# Substitutions in a minibinder against a Vibrio parahaemolyticus DUF2753 family protein

The target is a DUF2753 family protein from Vibrio parahaemolyticus.

Target sequence: MISEWEKHTLLADTALQLDDPVRSILHYQQALSLSEDISECVEIEADERLLISVISCHNLAQFWRWAGDTEYELKYLQLASEKVLTLIPQCPNQNCASFIDSIGWCTKTP

Starting binder: MSKIERIKKFLERIFDYGDKKDAASIIKRFLEALGKLNDEKAALLLAKLYIAFEDGDKEKKKEYIDEFIEYIESSDDEYFDIFEDIIQ

Folding the sequences together gives this model.
């Protein structure tokens, strides 16, 4: 489940780098769908489930930014922000740096 | 019934009554076909339709079905044949 999410995320990133937006959105949407299934999997740590959900939303926001669609970019940025604020309910600006470090820590783990 | 009307009715049916996996599978097939045609605009319209489906936004679903149908109607006739083959 998580490895399949990682696979689709990498395929979408790669497709966008190769200027293939049709394949990119296909894989980003599949990754978002998997993140919803992961969010319901109680065997996965709640922090990990939420992080995967936030990353999937940020990836879609980045895609729509590339596509030049501000409405859909903002839709997914707002969705990602709402999820982050659920983790960090106070001053989000200070907690953004901590959240970025948490994402970096996860991606640095072997 | 015309090819365009069959495609429109199919999209309305799958997005009103289909389960999430069926809708995702059909969108994937349409997007793969549009990738071979290098039609980015049609692909982005389909992506917005799928997002409206996932959001349960009935007005946006109708809006994007109408926009997609209008776009392919104004485009090359080969679009009708490709999509009709997918929905059969």
């Amino acid at each position: 489940m998580i490895s399949e999410w990682e696979k689709h995320t990498l395929l979408a990133d790669t497709a966008l780098q190769l200027d293939d937006p049709v394949r990119s959105i296909l894989h980003y949407q599949q990754a978002l769908s998997l993140s919803e299934d992961i969010s319901e999997c109680v065997e996965i740590e709640a922090d990990e489930r939420l992080l995967i959900s936030v990353i999937s939303c940020h990836n879609l926001a980045q895609f729509w930014r590339w596509a030049g669609d501000t409405e859909y970019e903002l839709k997914y940025l707002q969705l990602a922000s709402e999820k982050v604020l659920t983790l960090i309910p106070q001053c989000p600006n200070q907690n953004c740096a901590s959240f970025i470090d948490s994402i970096g820590w996860c991606t640095k783990t072997p | 019934m015309s090819k365009i009307e069959r495609i429109k009715k199919f999209l309305e049916r799958i997005f009103d009554y289909g389960d999430k996996k069926d809708a995702a599978s059909i969108i994937k097939r349409f997007l793969e076909a549009l990738g071979k045609l290098n039609d980015e605009k049609a692909a982005l319209l389909l992506a917005k339709l799928y997002i409206a489906f996932e959001d349960g936004d009935k007005e946006k679903k109708k809006e994007y079905i109408d926009e997609f149908i209008e776009y392919i109607e104004s485009s090359d006739d080969e679009y009708f044949d490709i999509f009709e083959d997918i929905i059969q």

All structures are predicted, and every binding outcome is computed from them rather than measured.

## I51G and E54H

In binder helix 3, I51 rests against target W64, Y72 and Y76, while E54 lies near the like-charged target E36. The mutant ranks worse than the starting design, which remains the baseline. It cannot be placed reliably on the target. Glycine removes a hydrophobic side chain and favors helices poorly, which may outweigh any relief of charge repulsion.

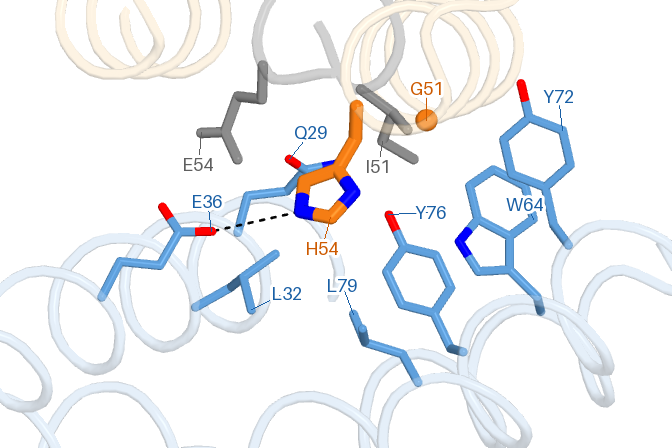
I51G and E54H near target E36, W64, Y72 and Y76, with old side chains gray, new ones orange and target residues blue. Here and below, any dashes link polar atoms that lie close in one sampled model; only those that persist from model to model count as bonds in the text.

## L44E and K48G

Also in helix 3, L44 contacts target F63 and W64, and K48 lies along target W64 and Y72 while forming a salt bridge with D69. Predicted affinity falls sharply, and no dependable complex emerges. A carboxylate facing aromatic rings and the removal of the lysine side chain are both plausible causes.

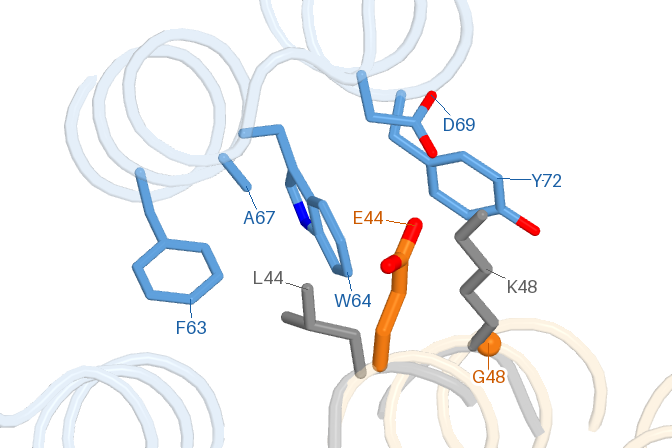
L44E and K48G, overlaid on the baseline pose, with target F63, W64, D69 and Y72.

## S74D and D81E

Binder S74, in a loop, and D81, in helix 5, make no persistent contact with the target. Computed binding is essentially unchanged, and the baseline is kept. Both new residues also stay clear of the interface, which probably explains the indifference.

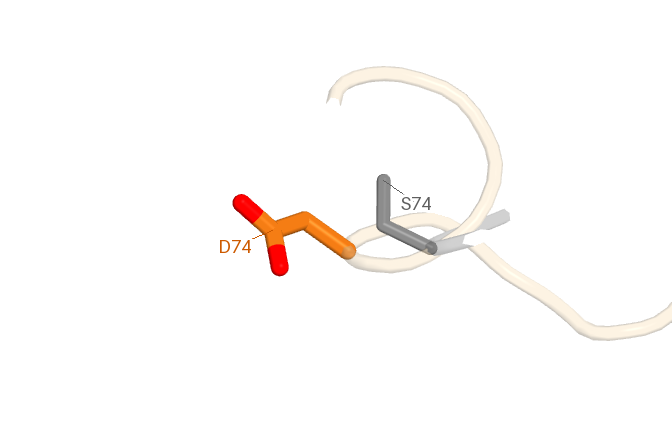
S74D, with no target residue close enough to be drawn.

## A47M and Y50T

On binder helix 3, A47 sits against target W64 and Y50 grazes target Q29. The modelled interface deteriorates, leaving the binder's position uncertain. Methionine may be too large for the space beside W64, and the β-branched threonine may weaken the helix.

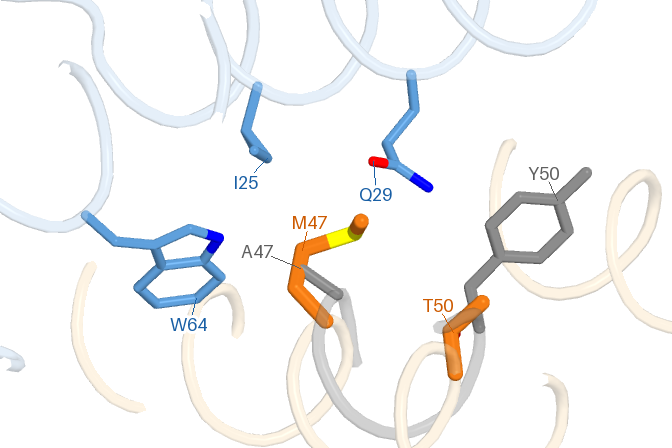
A47M and Y50T with target I25, Q29 and W64.

## L44F and E54K

This mutant enlarges binder L44, which touches target F63 and W64, and reverses the charge of E54, near target E36. It ranks worse and has no well-defined binding mode. Lysine should complement E36, so a poor fit of the rigid phenylalanine ring is one explanation, although E54 may be more useful than its charge suggests.

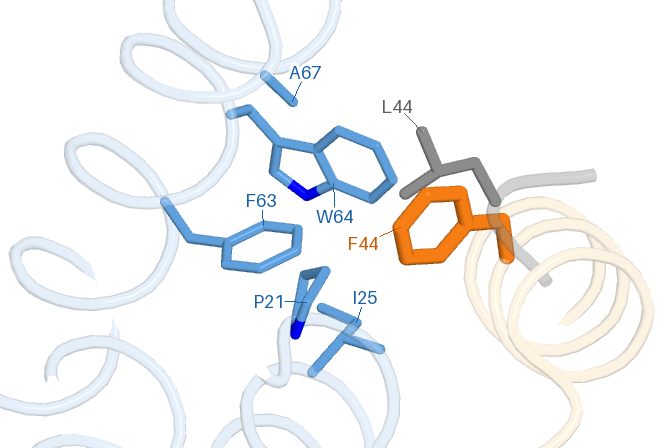
L44F with target P21, I25, F63, W64 and A67.

## K28I and D55Q

K28, in binder helix 2, leans on target L26, and D55, in helix 3, forms a salt bridge with target K75. Computed binding goes down steeply, and the prediction does not settle on a pose. Neutral glutamine cannot preserve the ion pair, and isoleucine lacks the reach and flexibility of lysine, so either substitution could be responsible.

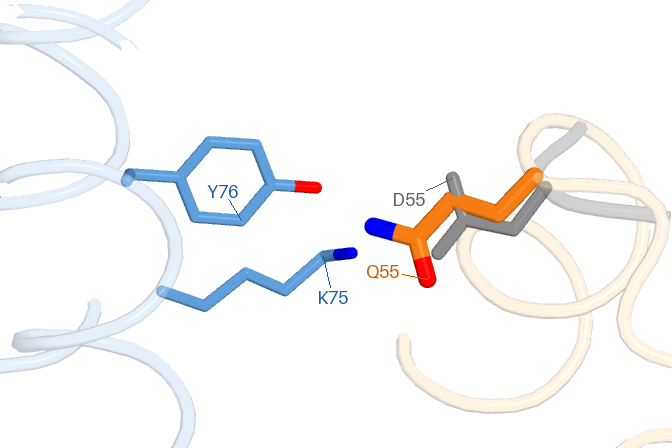
D55Q, overlaid on the baseline pose, with target K75 and Y76.

## E54F and K60P

Binder E54 neighbors target E36, and K60, in helix 4, pairs with target E71. The mutant ranks far below the baseline, without a trustworthy placement. Proline removes the salt bridge and a backbone hydrogen-bond donor, probably disturbing the helix, while phenylalanine brings a nonpolar ring to a polar region.

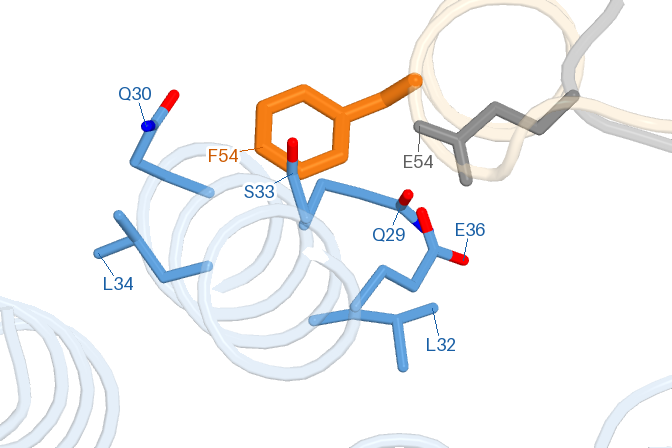
E54F, overlaid on the baseline pose, with target Q29, L32, S33 and E36.

## A47I, K48L and Y50H

These substitutions cluster in binder helix 3, where A47 meets target W64, K48 engages target W64, D69 and Y72, and Y50 brushes target Q29. The modelled interface deteriorates severely, and its contacts cannot be assigned. Leucine gives up the charge that pairs with D69. Isoleucine, like methionine earlier, may overfill position 47.

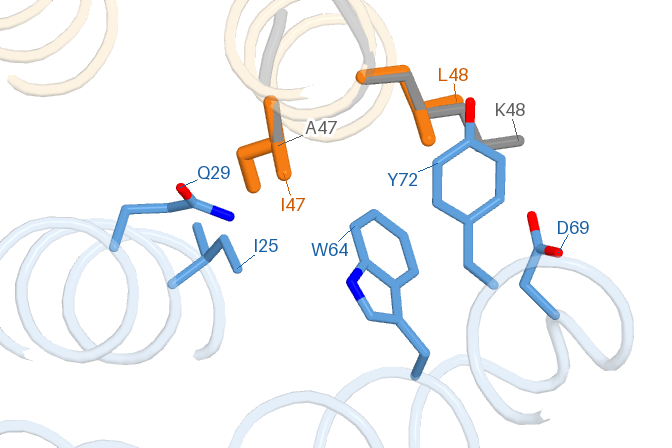
K48L and A47I, overlaid on the baseline pose, with target I25, W64, D69 and Y72.

## E40K, D55E and Y64F

Binder E40, in helix 3, touches target P21 and W66, and D55 pairs with target K75. Binder Y64, in helix 4, hydrogen-bonds to target Y72. Predicted affinity rises, and this mutant becomes the baseline.

K40 retains the contact with W66, E55 keeps the salt bridge, and F64 only skims Y72. Binder A47 gains target I25, while contacts fade between binder A43 and target V22 and between binder I51 and target Y76, suggesting a small shift of helix 3. Lysine may suit the aromatic W66 and the nearby acidic target residues D19 and D20, but the three substitutions cannot be separated.

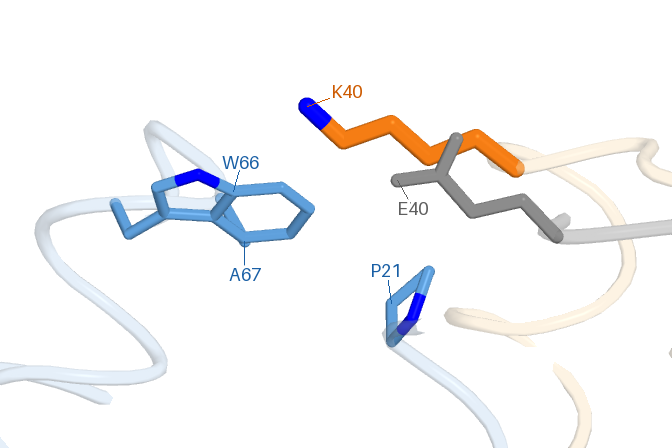
E40K with target P21, W66 and A67.

## E32N and I51N

In the new baseline, E32 of binder helix 2 touches target L26, and I51 contacts target Q29, W64 and Y72. Computed binding goes down. N32 only just reaches target R23. N51 touches target Y72 and hydrogen-bonds to Y76, but leaves Q29 and W64. The new hydrogen bond apparently does not repay the packing lost at the two sites.

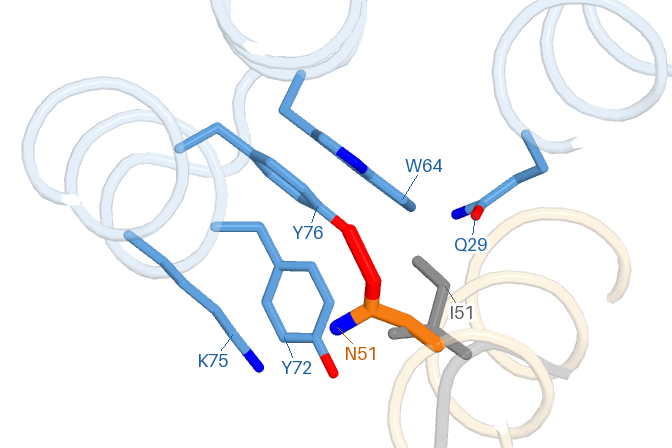
I51N with target Q29, W64, Y72 and Y76.

## E32K and K40E

This mutant swaps the charges of binder E32, beside target L26, and K40, beside target W66. Predicted affinity falls a long way, and the docking becomes unreliable. K32 may be repelled by target R23, and E40 by the acidic target loop. The starting design accommodates E40, however, so that reversion seems unlikely to explain the whole loss.

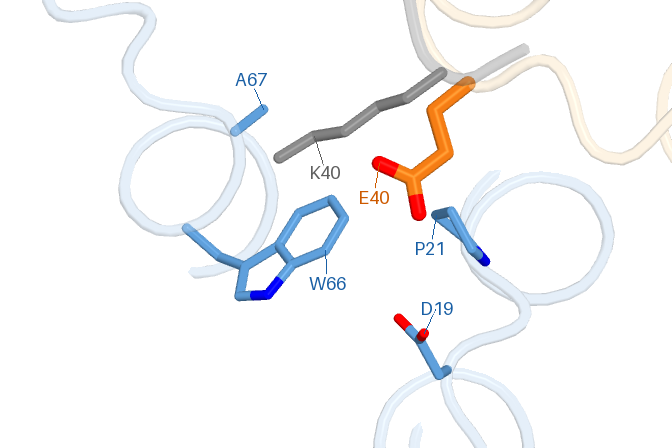
K40E with target D19, P21, W66 and A67.

## K48Y and F64Y

Binder K48 spans target W64 and Y72 and pairs with D69, while binder F64 lightly touches target Y72. The mutant ranks much worse, with no credible bound arrangement. Since the starting design tolerates tyrosine at position 64, K48Y is the likelier cause, as it exchanges a flexible, charged side chain for a bulky ring.

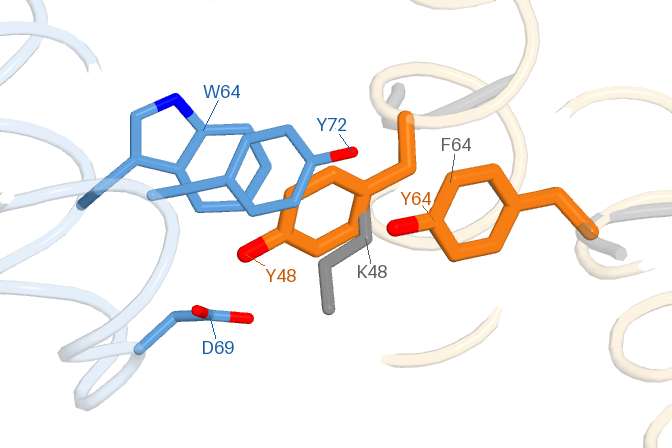
K48Y and F64Y, overlaid on the baseline pose, with target W64, D69 and Y72.

## A43V and D66N

A43, in binder helix 3, has only marginal contact with target V22, and D66, in helix 4, lies outside the interface. The modelled interface improves, and both substitutions are carried forward. V43 now nestles against target P21 and V22, whereas N66 remains out of contact. Valine probably fills a small hydrophobic gap, although a contribution from N66 is not excluded.

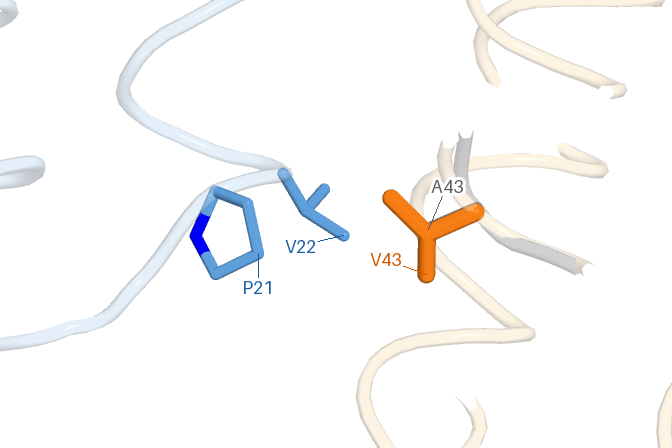
A43V with target P21 and V22.

## V43Y, K48R and E55D

Binder V43 contacts target P21 and V22, K48 bridges to target D69 across W64 and Y72, and E55 pairs with target K75. Computed binding goes down markedly, and the complex is poorly defined. Both charges are conserved, and D55 forms its salt bridge in the starting design. The larger tyrosine or arginine side chain is therefore the more probable source of a misfit.

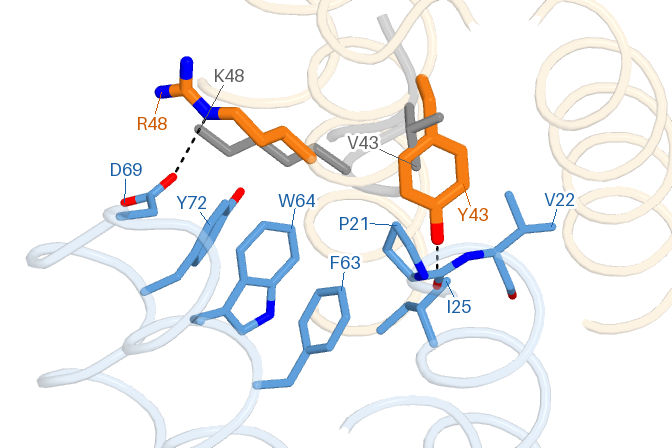
K48R and V43Y with target P21, V22, W64, D69 and Y72.

## K28V and E55L

These substitutions put hydrophobic residues in place of binder K28, which lies against target L26, and E55, the partner of target K75. Predicted affinity falls substantially, and no pose is well supported. As with K28I and D55Q, a β-branched residue at 28 coincides with loss of the acid at 55, so their effects remain confounded.

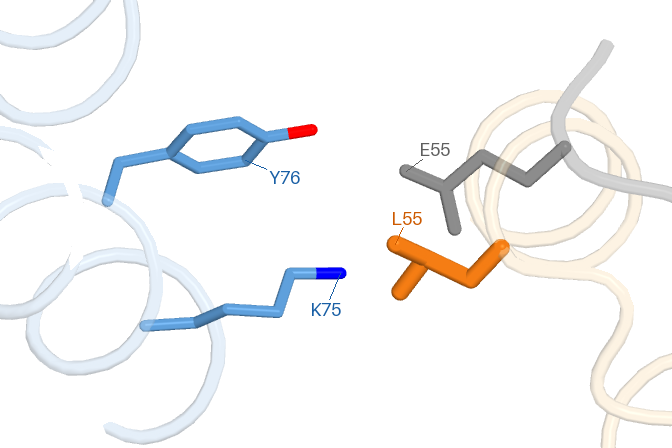
E55L with target K75 and Y76.

## E32Y and D76A

Binder E32 now only grazes target V22 and L26, and binder D76, in helix 5, has no lasting target contact. This mutant ranks better and replaces the baseline. Y32 lies across target V22, R23 and L26, while A76 stays off the interface. The ring plausibly covers this largely nonpolar patch better than glutamate does, though it is not tested alone.

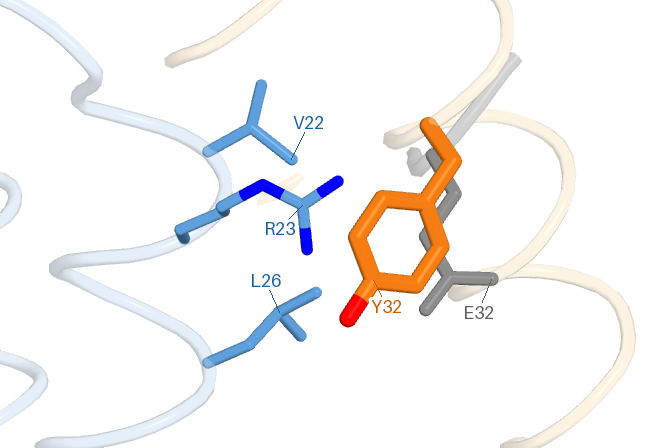
E32Y with target V22, R23 and L26.

## L34V and G35Q

Neither L34 nor G35, both in binder helix 2, touches the target consistently. Computed binding goes up, and the pair joins the baseline. Q35 hydrogen-bonds to target D20 and rests on V22, which binder L31 now also reaches. V34 remains out of contact. Glutamine likely helps by extending the interface and favoring the helix more than glycine does, but the gain belongs to the pair.

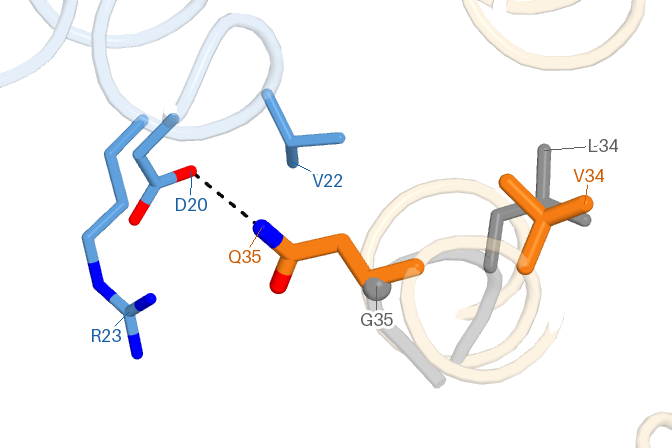
G35Q and L34V with target D20, V22 and R23.

## F15I and G18P

Binder F15, in helix 1, and G18, in the following loop, both lie away from the target. Predicted affinity rises, making this mutant the baseline. Neither new residue reaches the target, and the salt bridge between binder K60 and target E71 disappears. The contacts do not explain the gain, which might reflect a stiffer loop or altered packing within the binder.

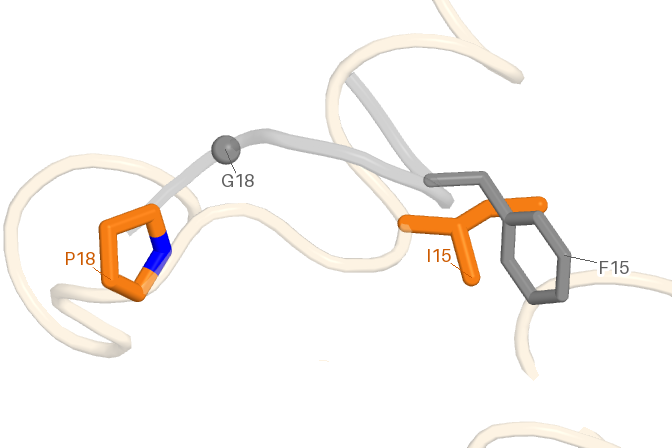
F15I and G18P, with no target residue close enough to be drawn.

## K28W, Q35I and I51M

Binder K28 touches target L26, Q35 engages target D20 and V22, and I51 contacts target Q29, W64 and Y72. The modelled interface deteriorates greatly, and the binder's placement becomes doubtful. Isoleucine cannot keep the hydrogen bond to D20, tryptophan may crowd L26, and methionine may fit the aromatic surface less well.

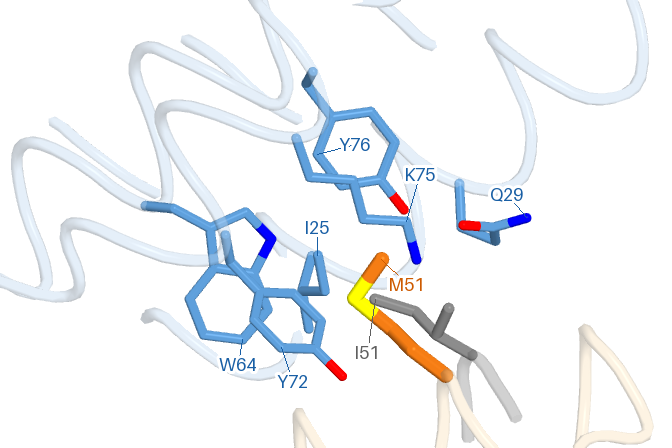
I51M with target Q29, W64, Y72 and Y76.

## The resulting design and the target's preferences

The best design carries F15I, G18P, E32Y, L34V, G35Q, E40K, A43V, D55E, Y64F, D66N and D76A. It ranks far better than the starting binder, and its interface is predicted with confidence.

Final binder: MSKIERIKKFLERIIDYPDKKDAASIIKRFLYAVQKLNDKKAVLLLAKLYIAFEEGDKEKKKEFINEFIEYIESSADEYFDIFEDIIQ

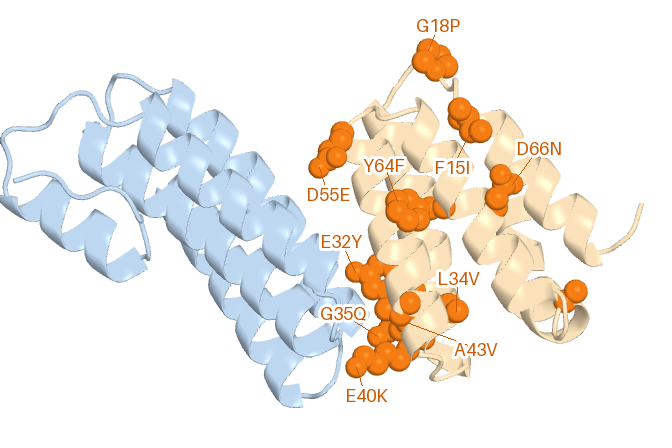
The final complex, with the target pale blue, the binder pale orange and side chains that differ from the start shown as orange spheres.

The predictions favor closely fitting aliphatic residues along binder helix 3: valine at 43 against target P21 and V22, leucine at 44 against F63, W64 and A67, alanine at 47 against I25 and W64, and isoleucine at 51 against Q29, W64 and Y72. Binder Y50 and F64 flank this core, meeting target L26 and Q29, and target Y72, respectively. On helix 2, binder K28, L31 and an aromatic Y32 cover the target patch formed by V22, R23 and L26.

Around these contacts, the favored binder residues are polar: glutamine at 35 for target D20, lysine at 40 beside target W66, lysine at 48 for target D69, and an acid at 55 for target K75. Binder E54 hydrogen-bonds to target Q29 in the final model, and no mutant replacing it ranks better. The salt bridge to target E71 appears dispensable.

Because every mutant combines substitutions, the lessons for single positions are inferences. The predictions disfavor replacing K28 or K48, neutralizing position 55, placing large side chains at 43, 44 or 47, putting charged or polar residues at 44 or 51, and introducing glycine or proline into the contacting helices. They favor preserving the core and adding well-matched contacts at its edge, around target V22.